# A nanobody against a wheat xylanase inhibitor domain

The surface this nanobody covers is built mostly from strands and loops, with nonpolar side chains lying among polar and charged ones. It belongs to a xylanase inhibitor C-terminal domain-containing protein from wheat (Triticum).

Target sequence: MSEYSFLRFDANIPSQPPPGVHRQSTHILTPTQKSGHSYYVNLAGVRVGNSRVPSVTGEMFRRRRSGVGGCMIDIGTKMTAFVHAAYTHVEQAVRLHLQHRRAHFVQLQGHHLCVHQPAPHHDVLPSMTLHFENCAWLRVMPEHMFMKIVDEAGHQYQCLGLVSAWDMTVIGAMQQINHRFIFDLQASNPTLSFNPEACHLD

Starting nanobody: QVQLVESGGGLVQPRGSLRLSCAASGFTDPPFFMSWYRQAPGKEREMVSTIIESGNVINYSDSVKGRFTISRDNAKNTVYLHMNSLKPEDTAVYYCNAISFGDSPWGQGTQVTVSS

Folding the sequences together gives this model.
Amino acid sequence: MSEYSFLRFDANIPSQPPPGVHRQSTHILTPTQKSGHSYYVNLAGVRVGNSRVPSVTGEMFRRRRSGVGGCMIDIGTKMTAFVHAAYTHVEQAVRLHLQHRRAHFVQLQGHHLCVHQPAPHHDVLPSMTLHFENCAWLRVMPEHMFMKIVDEAGHQYQCLGLVSAWDMTVIGAMQQINHRFIFDLQASNPTLSFNPEACHLD
Amino acid sequence: QVQLVESGGGLVQPRGSLRLSCAASGFTDPPFFMSWYRQAPGKEREMVSTIIESGNVINYSDSVKGRFTISRDNAKNTVYLHMNSLKPEDTAVYYCNAISFGDSPWGQGTQVTVSS
């Protein structure tokens, strides 16, 4: 089943979200200049399931004056990558979540955390919540946090679909699915706004 | 089975130019990050530039900004480093790194020497 995300840039932006839907906003850091290719946000923390990952701090996601680091949101990148220090703690939190629910998980070649399918319960796999400055948050459901892998013998797994990066964090397309994202780039204080929105394709 | 092969290094005069290439093979999908690093004798390996799957460039080190340009061709799984206005301080072995799902291979490196 294909699901879609909508990315909008400031032209023709609807002024209001659908009824009953709350739009959240956080600041977009102005690019240092010239490139104009990157949209940076201040990620402040991460939850796995209902638990804040306490060792993951906003400092880990801070963009430095040199232009190194930070947290970027990008639809052209498939998977979310966490800077390595944060990745390590998030991966461990996922591992602990799986252990607490007694999931049988393994490490496959090239994939760190894989749960055998079918899983015993629907809620064995955790959600992830990305917390931004200004109290905005983005919830990523398990089906967009894990990817299906089939081995050579035909066994099926759900494997964690996050990667580790050296210097920065990028929120990728899989973690943006079923949300409308609105980039207001022309204001003196640029903002990223987002709300849940399912795309119905017949 | 994944592998990176750098090429294009050599000896060049100051203010000259070189183009490095890094060909990636064995990946199912284009790598998420492709980066150039360099290591001068007696120094630690340092980041030069990084380009992500979308083609956006996310980093240039301060020492190369305005002189080097990174680009990638996802259809060929190849990343390029266009180096202009070369200085003796740019002398190093240049390494390619790719980050994909579960793999972070390094190339063998290509030597760039800027002679005075």

All structures and outcomes here come from comparing computer predictions, and none is measured. Residues are numbered sequentially along each chain, without an antibody numbering scheme. Each variant is made from the best design so far and compared with it, beginning with the starting nanobody, which has no reliable placement on the target.

## CDR2 and the neighbouring loops

Is p.Asn56Arg, in CDR2, likely to make the binder stickier toward the target?

Prediction: Yes, likely far stickier. The binder now settles into a defined position, with its Arg56 forming a salt bridge to target Asp74. A long, positively charged side chain plausibly provides an anchor that the short, neutral asparagine cannot. This becomes the best design so far.

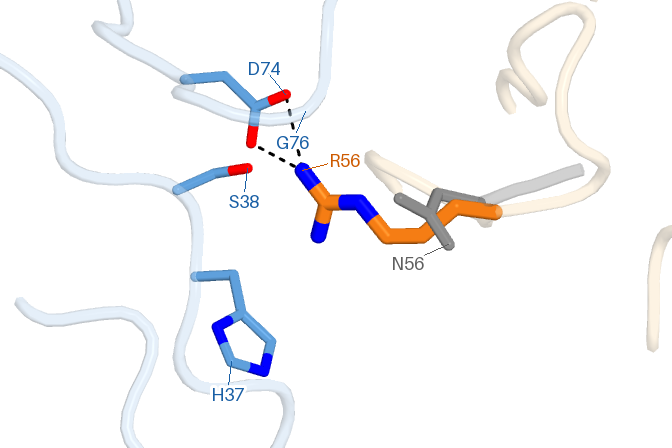
Replacement p.Asn56Arg, with the old binder laid onto the new pose, shows the old side chain in gray, the new in orange, and target His37, Ser38, Asp74 and Gly76 in blue. The close-ups each come from a single predicted structure, whose polar contacts are dashed; the text follows the consensus of the predictions, so the two can differ.

What consequence does p.Arg56Leu have for predicted binding?

Prediction: Binding becomes far weaker. The salt bridge to target Asp74 is gone, and the binder can no longer be placed with confidence. Leucine offers a carboxylate neither charge nor hydrogen bonds, which probably explains the loss. Arg56 stays.

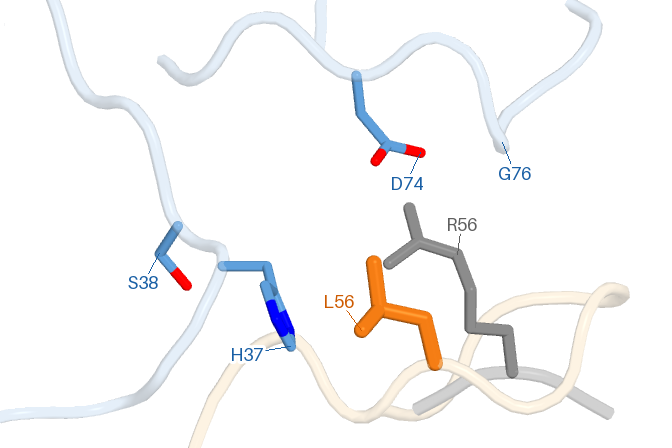
Replacement p.Arg56Leu is shown beside target His37, Ser38, Asp74 and Gly76.

How does p.Thr50Phe, in CDR2, change modelled affinity?

Prediction: It probably leaves it about the same. Phenylalanine rests against target Met168 as threonine does, while binder Phe33 loses its contact with that methionine. The site seems to accept a larger nonpolar group without profiting from it, and Thr50 is kept.

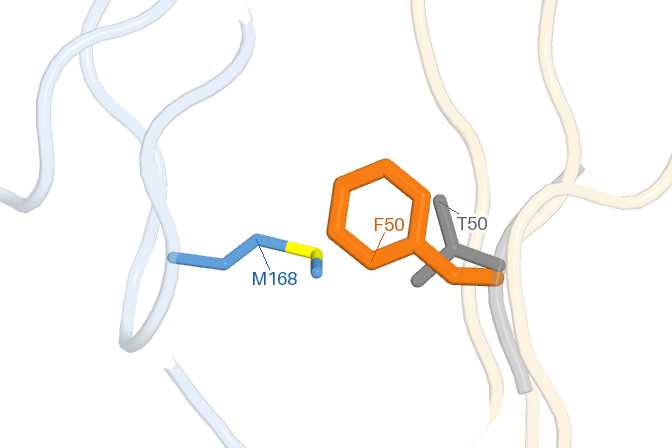
Replacement p.Thr50Phe is shown next to target Met168.

Would the p.Phe32Glu/p.Ile52Thr/p.Phe101Trp variant hurt the binder's predicted grip?

Prediction: Yes, it would weaken binding. In CDR1, Phe32 lies against target Met79 and Val163, whereas Glu32 contacts target Lys78 and hydrogen-bonds to its backbone. Binder position 52, in CDR2, only grazes the target either way. In CDR3, Trp101 keeps target Met79, Met147 and Gly161 but trades His111 and Val163 for Ile149, Cys159 and a hydrogen bond to the Leu160 backbone. Binder Gly102 also loses its backbone hydrogen bond with target Gly110.

Taking an aromatic ring off a nonpolar patch may be costly, but the three effects cannot be separated. None of the replacements is kept.

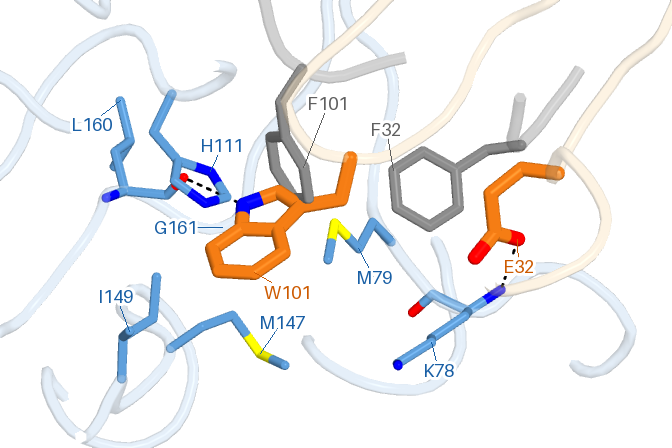
Replacements p.Phe32Glu/p.Phe101Trp are shown with target Lys78, Met79, His111, Met147, Ile149, Leu160 and Gly161.

Does p.Arg56Gln leave predicted binding intact?

Prediction: No, it impairs binding. Glutamine only brushes target Asp74, where arginine makes a salt bridge. The binder does keep a defined position, so a fairly long polar side chain seems a partial substitute for the charged one. Arg56 is retained.

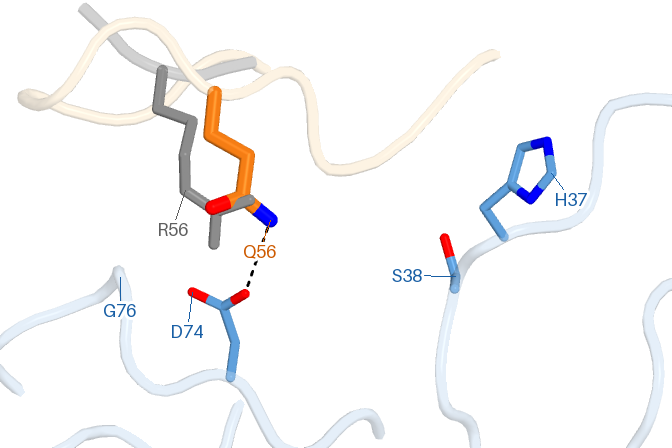
Replacement p.Arg56Gln is shown near target His37, Ser38, Asp74 and Gly76.

## Around target Met168 and Asp74

Is p.Ser35Asp, in CDR1, likely to make the binder stickier?

Prediction: No, likely far less sticky. Binder Ser35 lightly touches target Met168, and with aspartate there, no dependable binding position emerges. Burying a negative charge beside a nonpolar methionine is a plausible cause. Ser35 stays.

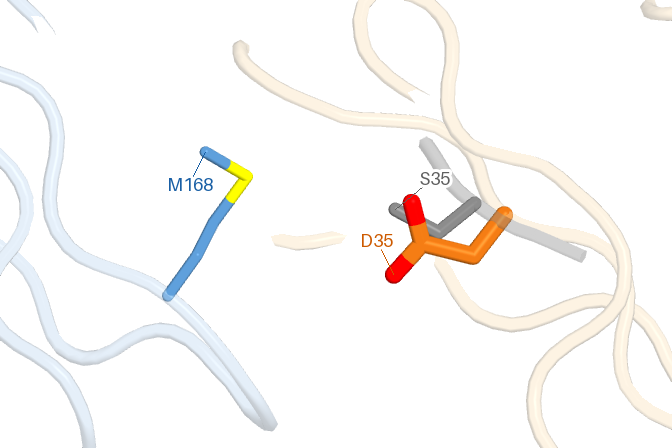
Replacement p.Ser35Asp is shown with target Met168.

What consequence does p.Ser35Asp/p.Arg56Lys/p.Ser100Tyr have for modelled binding?

Prediction: Binding becomes far weaker. Beforehand, binder Arg56 pairs with target Asp74, while Ser35 and the CDR3 residue Ser100 skim target Met168 and Val163, respectively. Afterwards the placement is too uncertain to assign contacts. Since p.Ser35Asp does similar damage alone, it could account for the result. The variant is dropped.

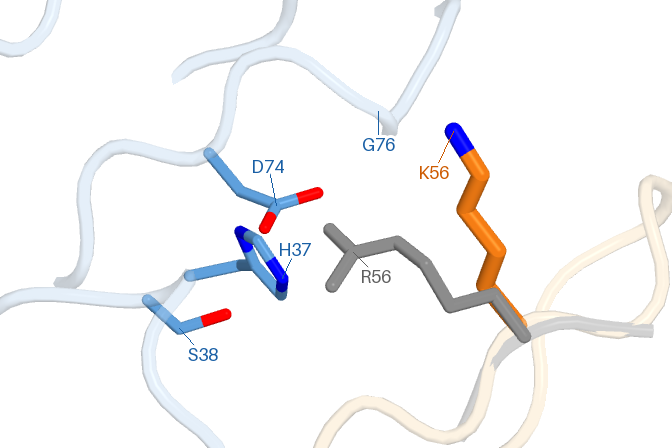
Replacement p.Arg56Lys, with the variant laid onto the earlier design's pose, is shown near target His37, Ser38, Asp74 and Gly76.

How does p.Arg56Lys alone change computed affinity?

Prediction: It probably lowers it. Lysine keeps the salt bridge to target Asp74 and adds a hydrogen bond to the backbone of target His37. Binder Asn97 gains a hydrogen bond to target Trp166, but binder Phe33 and Thr50 both lose their packing against target Met168. Charge alone therefore seems insufficient: arginine's flat guanidinium group may hold the binder in a better alignment. Arg56 remains.

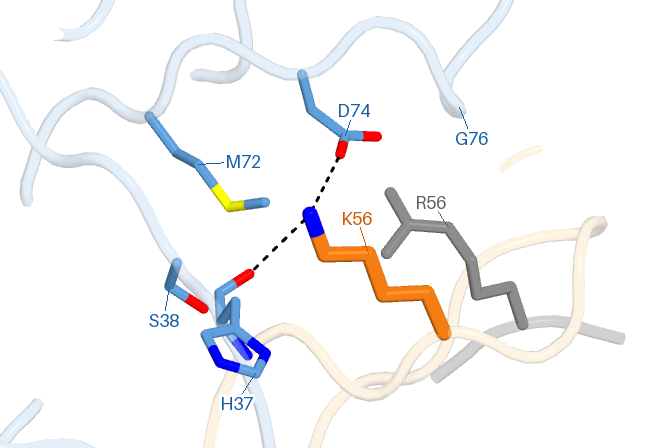
Replacement p.Arg56Lys is shown among target His37, Ser38, Met72, Asp74 and Gly76.

Would the p.Thr50Ser variant hurt the binder's modelled grip?

Prediction: Yes, it would weaken binding greatly. Binder Thr50 sits against target Met168, and with serine the complex has no trustworthy arrangement. Serine lacks only threonine's methyl group. Given that phenylalanine is tolerated, this position appears to need some nonpolar surface facing the methionine. Thr50 stays.

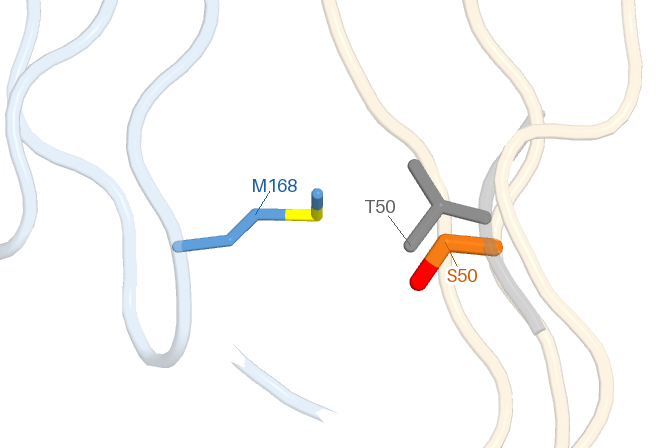
Replacement p.Thr50Ser is shown beside target Met168.

## CDR3 and the target stretch from Val163 to Trp166

Does p.Ile99Ala, in CDR3, leave predicted binding intact?

Prediction: Yes, and it improves it. Isoleucine contacts target Val163 and Ala165, whereas alanine keeps only Ala165, and the binder shifts. Binder Ser100 gains a backbone-to-backbone hydrogen bond with target Ser164, and binder Phe33 reaches target Ala165. The backbone of binder Gly102 exchanges its hydrogen bond to target Gly110 for one to Tyr87, while binder Phe101 loses contact with target Met79 and His111.

The smaller side chain may let the CDR3 backbone come close enough to pair with the target strand. This becomes the best design so far.

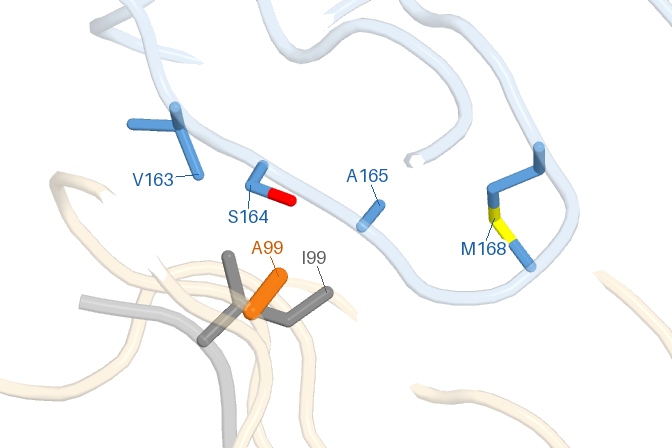
Replacement p.Ile99Ala is shown with target Val163, Ser164, Ala165 and Met168.

Is p.Ser104Phe, in CDR3, likely to make the binder stickier?

Prediction: No, likely less sticky. Serine touches target Ala165 and hydrogen-bonds to the backbone of Trp166. Phenylalanine instead lies against target His84, Ser164 and Trp166. Binder Phe101 regains target His111 and binder Asp103 hydrogen-bonds to target His112, but the bond from binder Gly102 to target Tyr87 disappears. The new contacts apparently do not repay the lost hydrogen bonds, and Ser104 is kept.

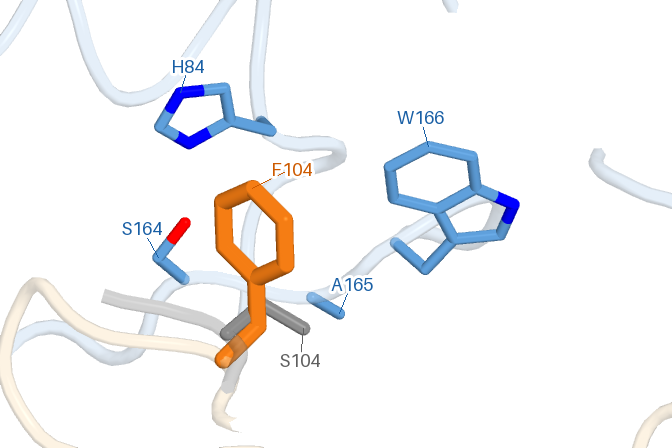
Replacement p.Ser104Phe is shown against target His84, Ser164, Ala165 and Trp166.

## Across the three binding loops

What consequence does p.Thr50Ser/p.Val57Ile/p.Ser100Tyr have for predicted binding?

Prediction: Binding becomes weaker. Binder position 50 lets go of target Met168. In CDR2, Ile57 meets target Met72 and Asp74, where valine has no lasting contact, and in CDR3, Tyr100 keeps the backbone bond with target Ser164. Binder Ile52 gains packing against target Thr77, while binder Ile58 and Ser104 lose theirs against target Met72 and Ala165, respectively. Judging by its effect alone, p.Thr50Ser is the likeliest cause. The variant is set aside.

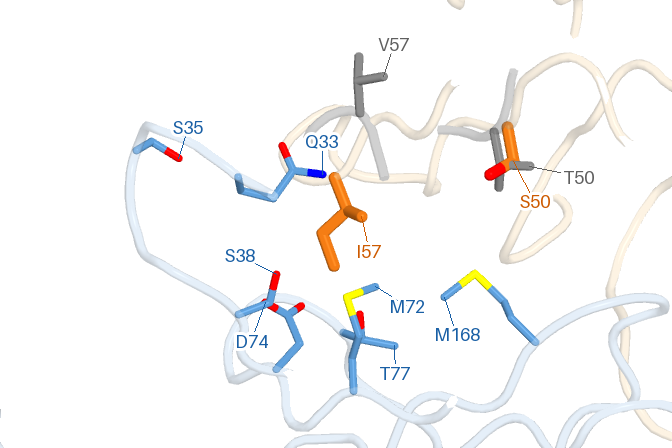
Replacements p.Thr50Ser/p.Val57Ile are shown with target residues including Met72, Asp74, Thr77 and Met168.

How does p.Asp29Glu/p.Ser54Glu/p.Ser100Phe change modelled affinity?

Prediction: It probably raises it. In CDR1, Glu29 just reaches target Met147, where aspartate has no stable partner. In CDR2, Glu54 gives up serine's contact with target Gly76. Binder Phe100 preserves the backbone bond with target Ser164, and binder Ser104 loses its hydrogen bond to target Trp166. These contacts do not explain the gain, and no single replacement can take the credit. All three enter the best design so far.

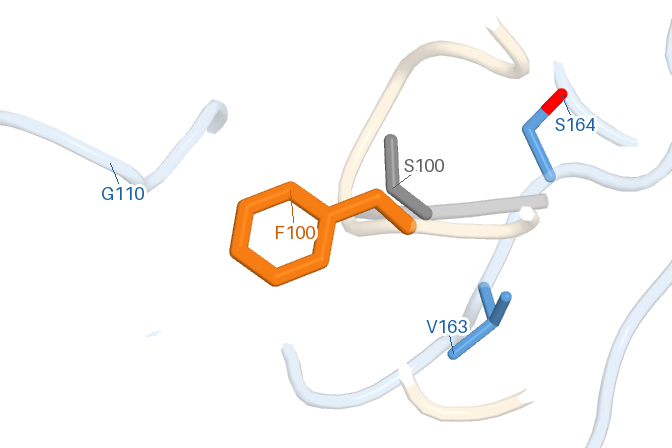
Replacement p.Ser100Phe is shown near target Gly110, Val163 and Ser164.

Would the p.Phe33Ser variant hurt the binder's predicted grip?

Prediction: Yes, it would weaken binding. This CDR1 ring nestles among target Thr77, Ala81, Val163 and Val170, whereas serine makes no persistent contact. Binder Ile52 picks up target Met168 and binder Ser104 recovers its bond to target Trp166, but binder Ile58 leaves target Met72. Uncovering a largely nonpolar patch probably outweighs the gains. Phe33 stays.

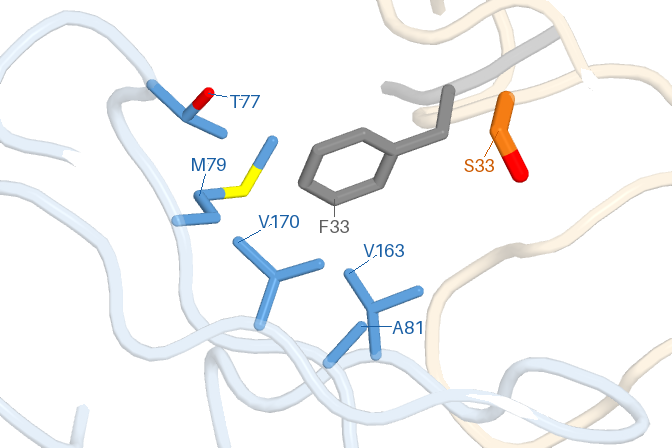
Replacement p.Phe33Ser is shown among target Thr77, Met79, Ala81, Val163 and Val170.

Does p.Phe100Gly leave modelled binding intact?

Prediction: No, it impairs binding. The backbone bond with target Ser164 survives, binder Phe32 and Phe101 gain contacts with target Lys78 and Leu162, respectively, and binder Ser104 again bonds to target Trp166. The contacts thus give no reason for the decline. Glycine's flexibility may make CDR3 more costly to hold in its bound shape. Phe100 is retained.

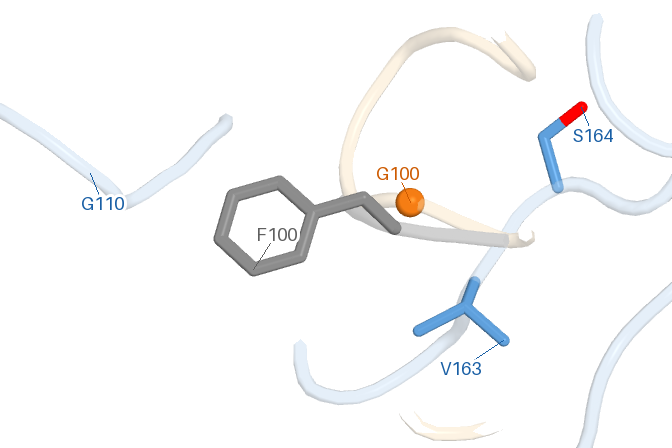
Replacement p.Phe100Gly is shown near target Gly110, Val163 and Ser164.

Is p.Asn59Pro/p.Asn97Arg/p.Asp103His likely to make the binder stickier?

Prediction: No, likely far less sticky. In CDR2, Pro59 loses asparagine's hydrogen bond to target Tyr40. In CDR3, Arg97 presses against target Trp166, which asparagine only grazes, and position 103 stays in faint contact with target Ser164. Binder Ala99 comes off target Ala165, and the backbone bonds from binder Phe100 and Gly102 to target Ser164 and Tyr87 vanish. Disruption of both loops seems responsible, though each replacement's share is unknown. None is kept.

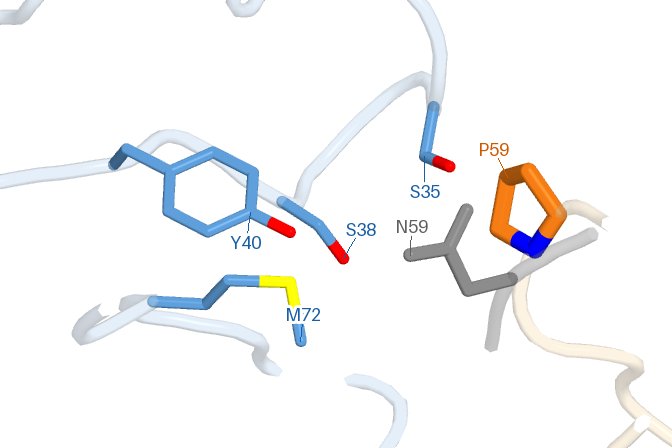
Replacement p.Asn59Pro is shown with target Ser35, Ser38, Tyr40 and Met72.

## The whole interface

The best design overall carries p.Asp29Glu/p.Ser54Glu/p.Asn56Arg/p.Ile99Ala/p.Ser100Phe. It is predicted to bind far better than the starting nanobody, with a confidently modelled interface.

Final sequence: QVQLVESGGGLVQPRGSLRLSCAASGFTEPPFFMSWYRQAPGKEREMVSTIIEEGRVINYSDSVKGRFTISRDNAKNTVYLHMNSLKPEDTAVYYCNAAFFGDSPWGQGTQVTVSS

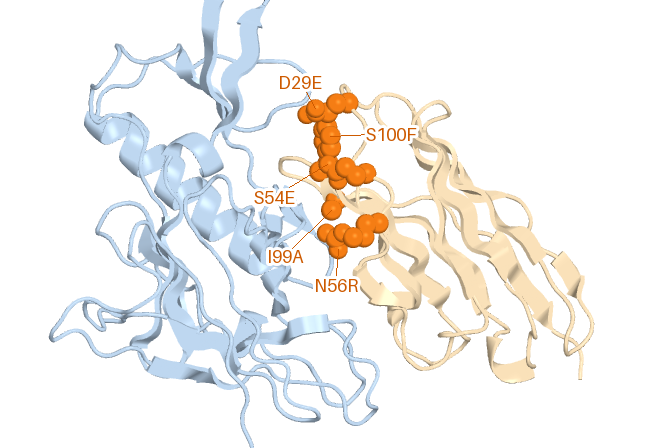
The final complex shows the target in pale blue and the binder in pale orange, with side chains that differ from the start as orange spheres.

The predictions favor arginine at binder position 56, where it forms a salt bridge with target Asp74, lies against Gly76 and hydrogen-bonds to Thr77. Lysine and glutamine fall short, and leucine and asparagine far shorter.

They also favor aromatic cover for the nonpolar surface. The clearest case is binder Phe33 on target Ala81, Val163 and Val170. Alongside it, binder Phe32 covers target Met79 and Val163, and binder Phe101 covers target His111, Met147 and Gly161. Binder Ile58 and Asn59 meet target Met72 and Tyr40, and framework Tyr37 and Trp106 rest on target Trp166, though none of these supporting residues is tested alone.

In CDR3, the preference is for a small alanine at 99, phenylalanine over glycine at 100 and serine over phenylalanine at 104, with the backbone bonded to target Ser164 and Tyr87. Near target Met168, the predictions argue against aspartate at binder position 35 and serine at 50, where threonine or phenylalanine serves. They also caution against adding bulk merely to gain contacts, since a larger side chain can cost hydrogen bonds that help seat the loop.